# A nanobody against CynR: what each edit did at the interface

The target is the HTH-type transcriptional regulator CynR from *Silicimonas* sp., possibly only one domain of it.

Target sequence: MNPLTMKHLRYFEALARLGHFGRAAEDCAITQPALSMQIRELEEIVGAPLVERAARQIRLTALGEDFAARARDPARGRRAG

Starting nanobody, numbered sequentially along the chain: QVQLQESGGGLVQAGGSLRLSCKASGIIFRLYNMTWYRQAPGKERELVALITSNGFDFTVDSVKGRFTISRDNVQNTVYLEMNNLKPEDTAVYYCNARLPRRRLNYWGQGTQVTVSS

A model of the two together, with the target as the first chain:
């Protein structure tokens, strides 16, 4: 089983905010390969891409944009609900 | 034999409500991540809502505040409660069960939701 963790959410939030794998990895105090692995795991959990990797600059998919909003406030309402 | 059976679809006027159900058999339901997708005619299938085995839920922005996903691990059922329905919500809704580490992925046959103005 591959449960969704707070680490997945924190790392994805950083990537969404900073727009760069390298800068996000530095912000999270991990290596870039480690960040990339965690983002791929998150995409497997969600079942769809969150990041478009074709461009030099990071772009989120439409789903990735929606998920980033959720990742910024992961505890609100869902645990209670 | 793995089976996901959706129910609860139908025709409803805008502003109305529907509750979709998806009952699973042949899997250990509590271990699976459950997702609702939808596909409108001529459009690509899109993720609508997700609930993980450990209870994290997510809905896409276009249905946020209107749709709620939930699961019942005793009844092996995932639900999609749809309120304030709009014509844009018209689609076939599909239930999906995923266990990513085992690369297991199952689909239901879909249930039609039609929202008239």
């Amino acid at each position: 089983m591959n449960p969704l963790t707070m680490k997945h959410l924190r790392y994805f939030e950083a990537l969404a905010r900073l727009g760069h794998f390298g800068r996000a990895a530095e912000d999270c105090a991990i290596t870039q390969p480690a960040l990339s692995m965690q983002i791929r795991e998150l995409e497997e959990i969600v079942g769809a891409p969150l990041v478009e990797r074709a461009a030099r600059q990071i772009r989120l998919t439409a789903l990735g944009e929606d998920f980033a909003a959720r990742a910024r406030d992961p505890a609100r309402g869902r645990r209670a609900g | 034999q793995v089976q996901l059976q959706e129910s609860g679809g139908g025709l409803v006027q805008a502003g109305g409500s529907l509750r979709l159900s998806c009952k699973a058999s042949g899997i250990i339901f509590r271990l699976y991540n459950m997702t609702w997708y939808r596909q409108a005619p001529g459009k690509e299938r899109e993720l609508v809502a997700l609930i993980t085995s450990n209870g994290f839920d997510f809905t896409v922005d276009s249905v946020k505040g209107r749709f709620t996903i939930s699961r019942d691990n005793v009844q092996n059922t995932v639900y999609l409660e749809m309120n304030n329905l709009k014509p844009e919500d018209t689609a076939v809704y599909y239930c999906n069960a995923r266990l990513p580490r085992r690369r297991l992925n199952y689909w239901g046959q879909g249930t039609q939701v039609t929202v008239s103005s």

Every effect reported here rests on how a structure prediction model scored the interface; the structures and the outcomes alike were computed, not measured.

## 1. S53M + N54A

Both edits fell in CDR2 of the starting design, which served as the first template. S53 only grazed the target's M1, while the side chain of N54 hydrogen-bonded to the backbone of the target's L4. The variant put a long, greasy methionine at 53 and cut the asparagine back to a methyl group.

Given S53M + N54A, the model would expect binding that is greatly diminished, so the template stayed as it was. The complex was no longer placed reliably, and no new contacts could be read. Alanine cannot make the hydrogen bond that N54 made, which may be part of the reason, but the two edits were not separated.

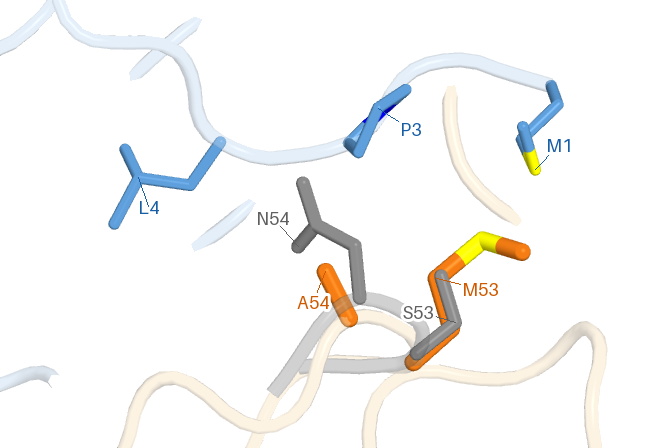
Close-up of S53M + N54A beside target residues M1, P3 and L4, with old side chains in gray, new ones in orange and the target in blue. Each close-up shows one of several predicted models, with close polar atoms joined by dashes; the description keeps to bonds found in a majority of the models.

## 2. F56M

F56, also in CDR2, lay across the target's L4, L9 and F67 and against the side chain of R70. The edit replaced its aromatic ring with methionine, which is still hydrophobic but flexible and unbranched.

Incorporating F56M was predicted to reduce affinity severely, and the phenylalanine was kept. The model could not settle on a dependable arrangement of the two proteins, so there were no replacement contacts to compare. Since methionine is greasy too, the likely loss is the flat, rigid ring, which suits a pocket lined by leucines, another phenylalanine and an arginine.

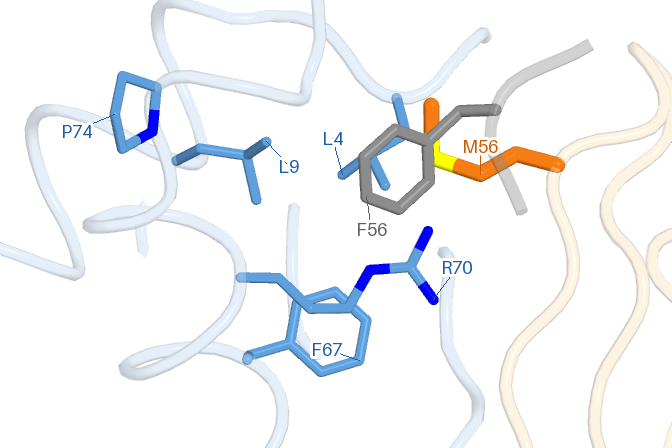
Close-up of F56M with target residues L4, L9, F67, R70 and P74.

## 3. L50H

L50 sits at the start of CDR2, where it rested on the target's V46. Histidine is of moderate size but polar, and it can carry a positive charge.

In the L50H variant, recognition of the target was predicted to be far poorer, and the template again went forward unedited. As with the previous variant, the predicted complex was too uncertain to show where the new side chain went. A plausible reading is that a polar ring is a poor partner for the aliphatic side chain of V46.

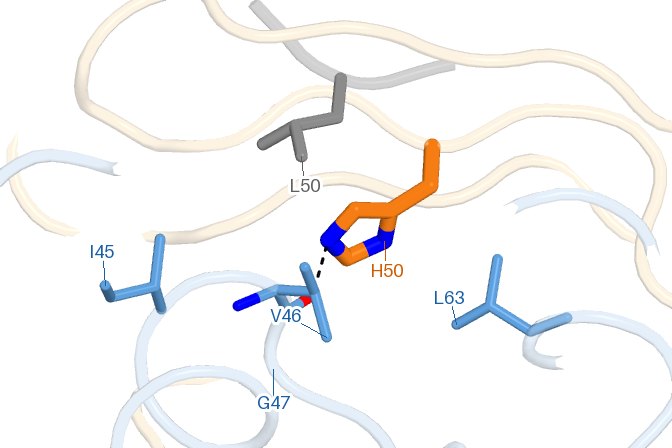
Close-up of L50H with target residues I45, V46, G47 and L63.

## 4. P100K

P100, in CDR3, packed against the target's E44 and I45. Lysine brought a long, flexible, positively charged chain to a spot next to a glutamate, where a salt bridge might seem within reach.

The verdict on P100K was reduced binding, by prediction, and proline stayed. K100 made no salt bridge with E44. It lay against the target's N2 and I45 instead, and its contact with E44 was gone. Elsewhere, the binder's Y37 gained a side-chain hydrogen bond to the backbone of the target's G47, which did not make up the difference. Opposite charge nearby was apparently not enough to make lysine a good fit.

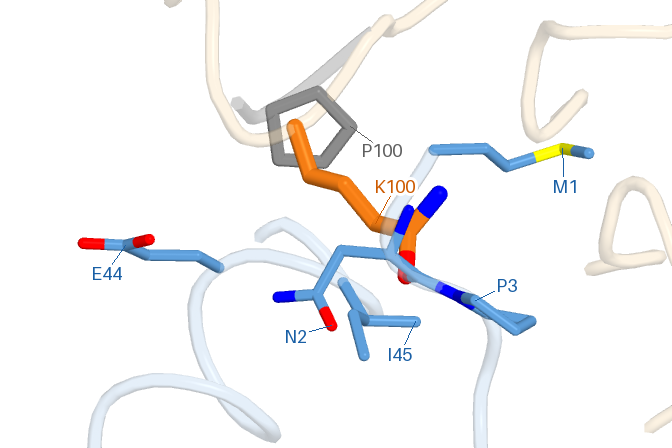
Close-up of P100K with target residues M1, N2, P3, E44 and I45.

## 5. T52D

T52, in CDR2, packed on the target's L4, the same leucine contacted by N54 and F56. Aspartate is close to threonine in size but exchanges a methyl and a hydroxyl for a negative charge.

With T52D in place, the binder appeared in the model to underperform the running best, so threonine remained. D52 made only slight contact with L4, and the hydrogen bond from N54 to the backbone of L4 disappeared as well. The probable cause is that a charged group gains little beside a leucine, whereas threonine can offer it a methyl.

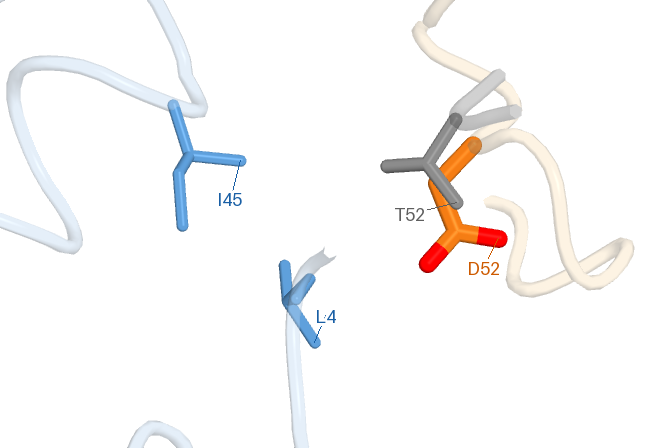
Close-up of T52D with target residues L4 and I45.

## 6. L31D

L31, in CDR1, packed on the target's M1, one hydrophobic side chain against another. Aspartate is shorter and negatively charged.

Given L31D, the model would expect binding that is improved, and D31 became part of the template. The gain came although the new side chain did no more than brush M1. The listed contacts therefore do not explain it; they show only that the leucine's packing was dispensable in the model.

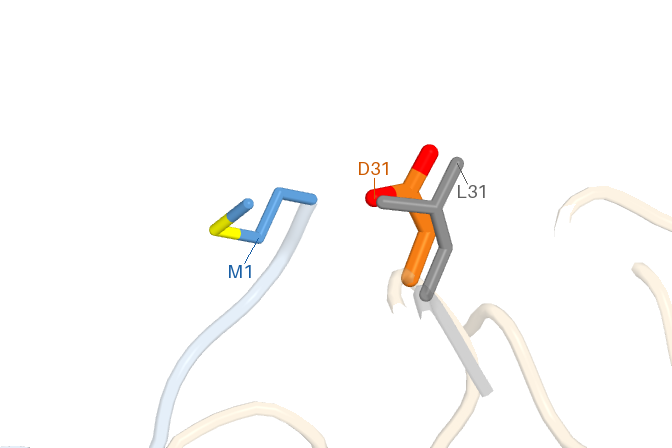
Close-up of L31D with target residue M1.

## 7. D31V + F56V

This variant altered the new D31, which grazed M1, and returned to F56, still seated on the target's L4, L9, F67 and R70. Both became valine, a small, branched, hydrophobic residue.

Incorporating D31V + F56V was expected to reduce affinity sharply, and neither edit was kept. No trustworthy placement of the binder emerged, so neither valine could be assigned contacts. Valine is hydrophobic but much smaller than phenylalanine and has no ring, which probably leaves the site around F67 poorly filled. The share owed to D31V cannot be told from this pairing.

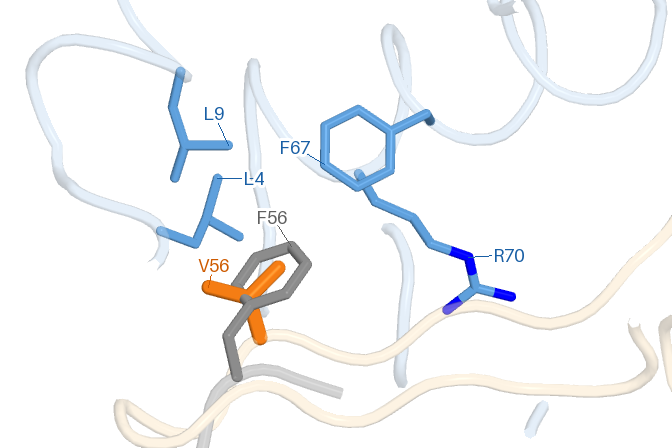
Close-up of F56V with target residues L4, L9, F67 and R70.

## 8. N33T + P100S

N33, in CDR1, lightly touched the target's N2 and I45. P100, in CDR3, packed on E44. The variant made both residues small and hydroxyl-bearing.

In the N33T + P100S variant, recognition of the target was predicted to be better, and both edits joined D31 in the template. T33 kept only a light touch on I45. S100 still lay against E44 and now hydrogen-bonded to N2. That added polar contact may have helped, since N2 and E44 are both polar, but the edits came together and the credit cannot be divided.

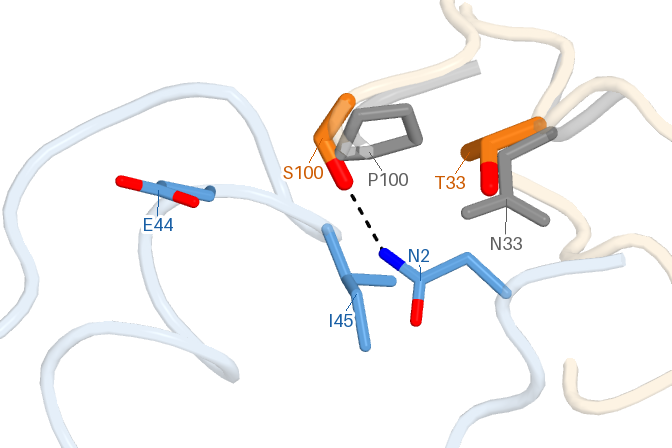
Close-up of N33T + P100S with target residues N2, E44 and I45.

## 9. G55E + F56W

G55, in CDR2, came just within reach of the target's G77, R78 and R79, a stretch with two positive charges. Its neighbor F56 filled the site formed by L4, L9, F67 and R70. The variant placed an acid at 55 and a larger aromatic at 56.

The verdict on G55E + F56W was reduced binding in the model's estimate, and the template kept G55 and F56. Yet the contacts looked richer: E55 packed on R78 and formed a salt bridge with it, while W56 held all four of the old contacts and added a side-chain hydrogen bond to the backbone of P74. The contacts do not explain the loss, nor do they show which edit caused it.

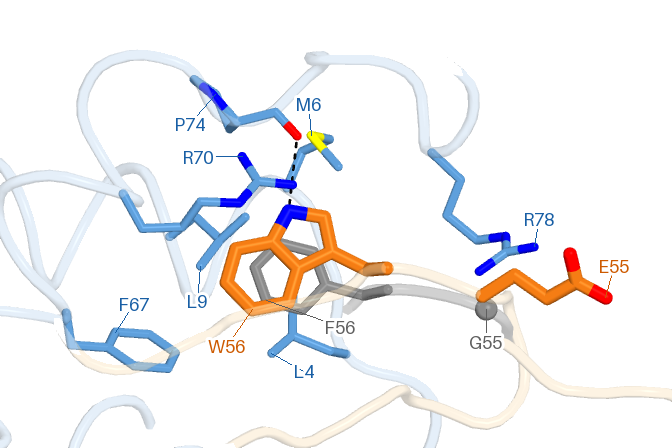
Close-up of G55E + F56W with target residues L4, M6, L9, F67, R70, P74 and R78.

## 10. G55Y + L99N

G55 still made only faint contact with the target's G77, R78 and R79. L99, in CDR3, packed on M1. The variant put a large aromatic at 55 and a polar amide at 99.

With G55Y + L99N in place, the binder appeared by prediction to outbind the running best, and both edits were carried forward. Neither new side chain held a steady contact with the target, and the packing of L99 on M1 was lost. Direct contacts therefore give no reason for the gain, and the two edits cannot be told apart.

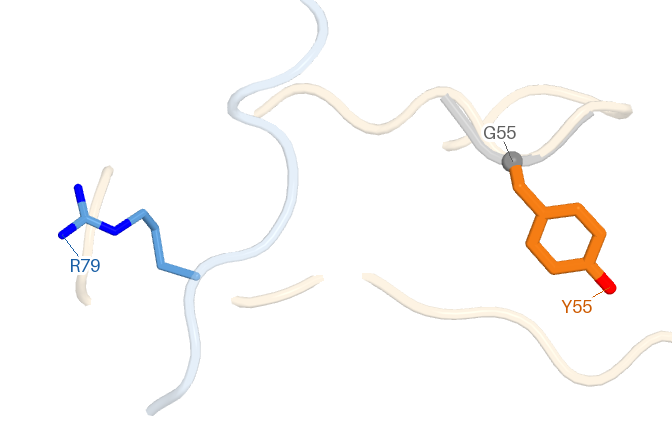
Close-up of G55Y with target residue R79.

## 11. F58L + S100A

F58, in CDR2, packed on the target's L63, D66, F67 and R70. S100, in CDR3, packed on E44. The first edit removed an aromatic ring, the second a hydroxyl.

Given F58L + S100A, the model would expect binding that is much diminished, and both residues were retained. L58 still reached F67 and R70 but no longer L63 or D66, and the binder's D61 lost its packing on D66. A100 kept E44 and added I45. The smaller reach of leucine is the likelier culprit, though the pairing leaves that unproven.

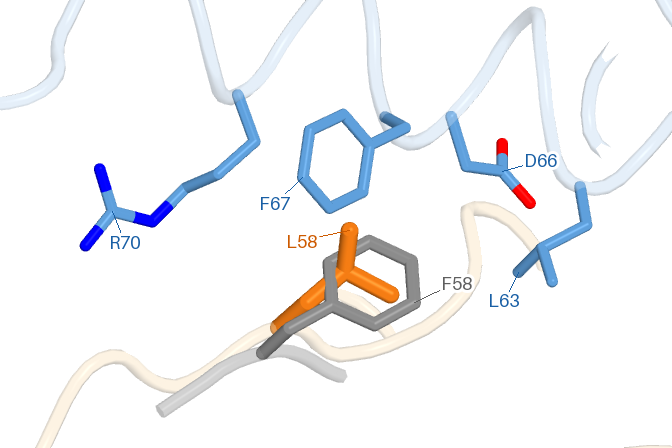
Close-up of F58L with target residues L63, D66, F67 and R70.

## 12. D31L + S100P

This variant restored the starting residues at two positions. In the template, D31 packed on the target's M1 and S100 on E44.

Incorporating D31L + S100P was predicted to reduce affinity, so aspartate and serine stayed. The contacts had grown: L31 packed on M1 and made a hydrogen bond through its own backbone to N2, and P100 touched N2, E44 and I45. More contact did not mean a better prediction here. Both positions seem to prefer a polar side chain, although this test does not weigh them separately.

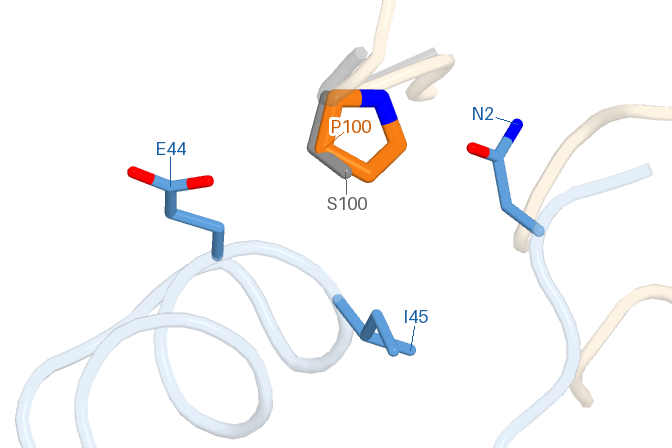
Close-up of S100P with target residues N2, E44 and I45.

## 13. S53T + R103K

The side chain of S53, in CDR2, hydrogen-bonded to the backbone of the target's M1. R103, late in CDR3, had no steady contact. Both edits were conservative: one added a methyl, the other preserved a positive charge.

In the S53T + R103K variant, recognition of the target was predicted to be essentially intact, and the template was left alone. T53 lost the hydrogen bond and lightly touched M1, N2 and P3, K103 came near E44, and D31 no longer packed on M1. The contacts around M1 thus seem to matter little to the prediction.

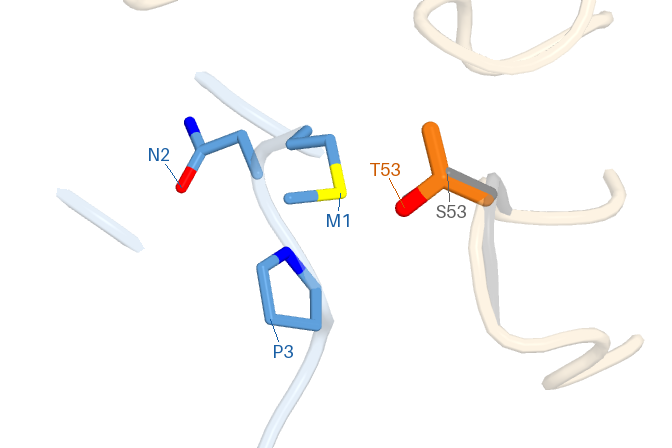
Close-up of S53T with target residues M1, N2 and P3.

## 14. T33L + S100G

T33, in CDR1, lightly touched the target's I45, and S100 packed on E44. Leucine made position 33 bulkier and fully hydrophobic; glycine stripped position 100 of its side chain.

The verdict on T33L + S100G was greatly reduced binding, as modelled, and the template held. The binder could not be positioned with any assurance, so the new contacts are unknown. Glycine has no side chain to pack on E44, which may have contributed, as may the bulk of the leucine.

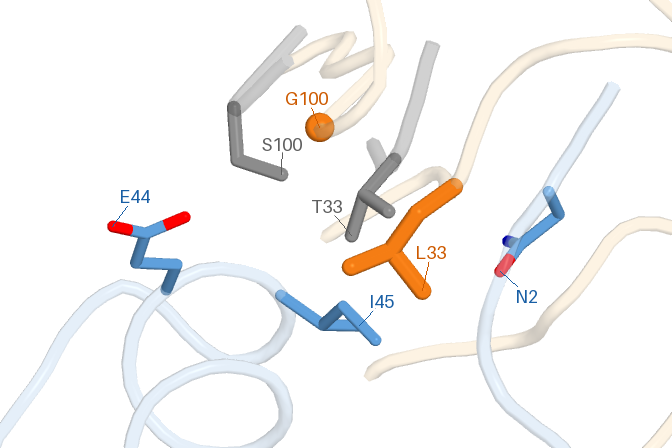
Close-up of T33L + S100G with target residues N2, E44 and I45.

## 15. R101S

R101, in CDR3, packed on the target's N2. Serine is much shorter and uncharged.

With R101S in place, the binder appeared in the prediction to match the running best, and arginine was kept. S101 hydrogen-bonded to N2 through its backbone and made a further hydrogen bond to the same residue. Polar contact with N2 probably stood in for the lost packing, so the positive charge seems unnecessary here.

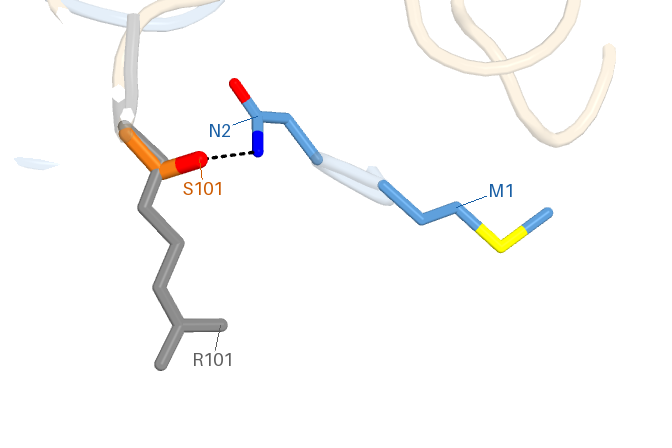
Close-up of R101S with target residues M1 and N2.

## 16. R103K

R103 had no steady contact with the target, and this variant tested the switch to lysine by itself.

Given R103K, the model would expect binding that is practically unaltered, and the template kept arginine. K103 had no steady contact either, which fits a position away from the interface where one positive charge replaced another.

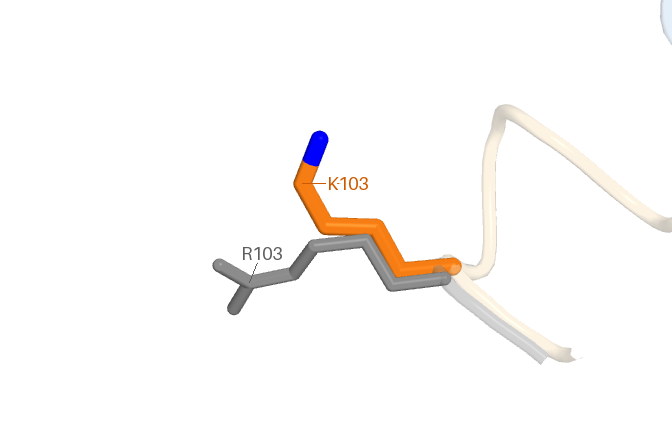
Close-up of R103K, with no target residue close enough to be drawn.

## The final design

The best design carried L31D, N33T, G55Y, L99N and P100S, and was predicted to bind far better than the starting nanobody.

Final sequence: QVQLQESGGGLVQAGGSLRLSCKASGIIFRDYTMTWYRQAPGKERELVALITSNYFDFTVDSVKGRFTISRDNVQNTVYLEMNNLKPEDTAVYYCNARNSRRRLNYWGQGTQVTVSS

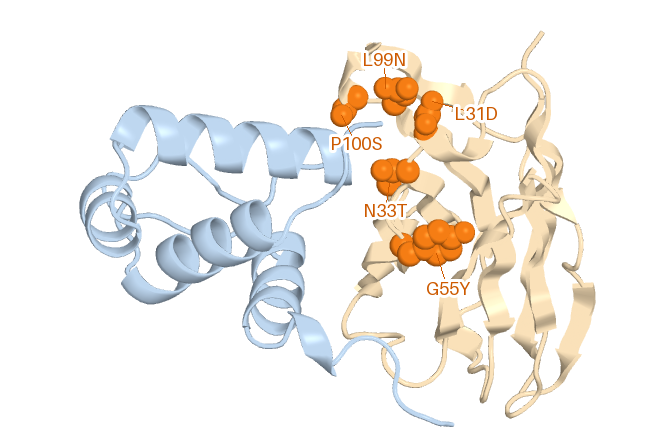
The whole final complex, with the target in pale blue, the binder in pale orange and the side chains that differ from the start as orange spheres.

## What this target wants from a binder

The predictions favor a CDR2 that presents hydrophobic side chains to the target's L4, L9, V46, L63 and F67. Position 56 calls for an aromatic: methionine alone was costly, valine failed in a pair, and tryptophan, also paired, gave no gain. Phenylalanine also looks best at 58, though leucine was tried only alongside another edit. Position 50 wants an aliphatic residue rather than histidine, and 52 a small, uncharged one rather than aspartate. N54 is worth keeping for its hydrogen bond to the backbone of L4. D57, never edited, pairs with the target's R70 through a salt bridge.

Around the target's M1, N2 and E44, the predictions favor polar side chains over greasy ones. Aspartate at 31 helped on its own. Serine at 100 did well, with lysine worse than proline there and alanine, glycine and proline all appearing in weaker pairs. Threonine at 33, tyrosine at 55 and asparagine at 99 arrived in successful pairs, so their separate worth is unknown. Positions 101 and 103 tolerate change, and 53 seems to accept threonine.

The things to avoid are shrinking the CDR2 aromatics, putting polar or charged groups against the hydrophobic patch, and counting contacts as proof of a better binder: several variants gained contacts and were still predicted to be weaker.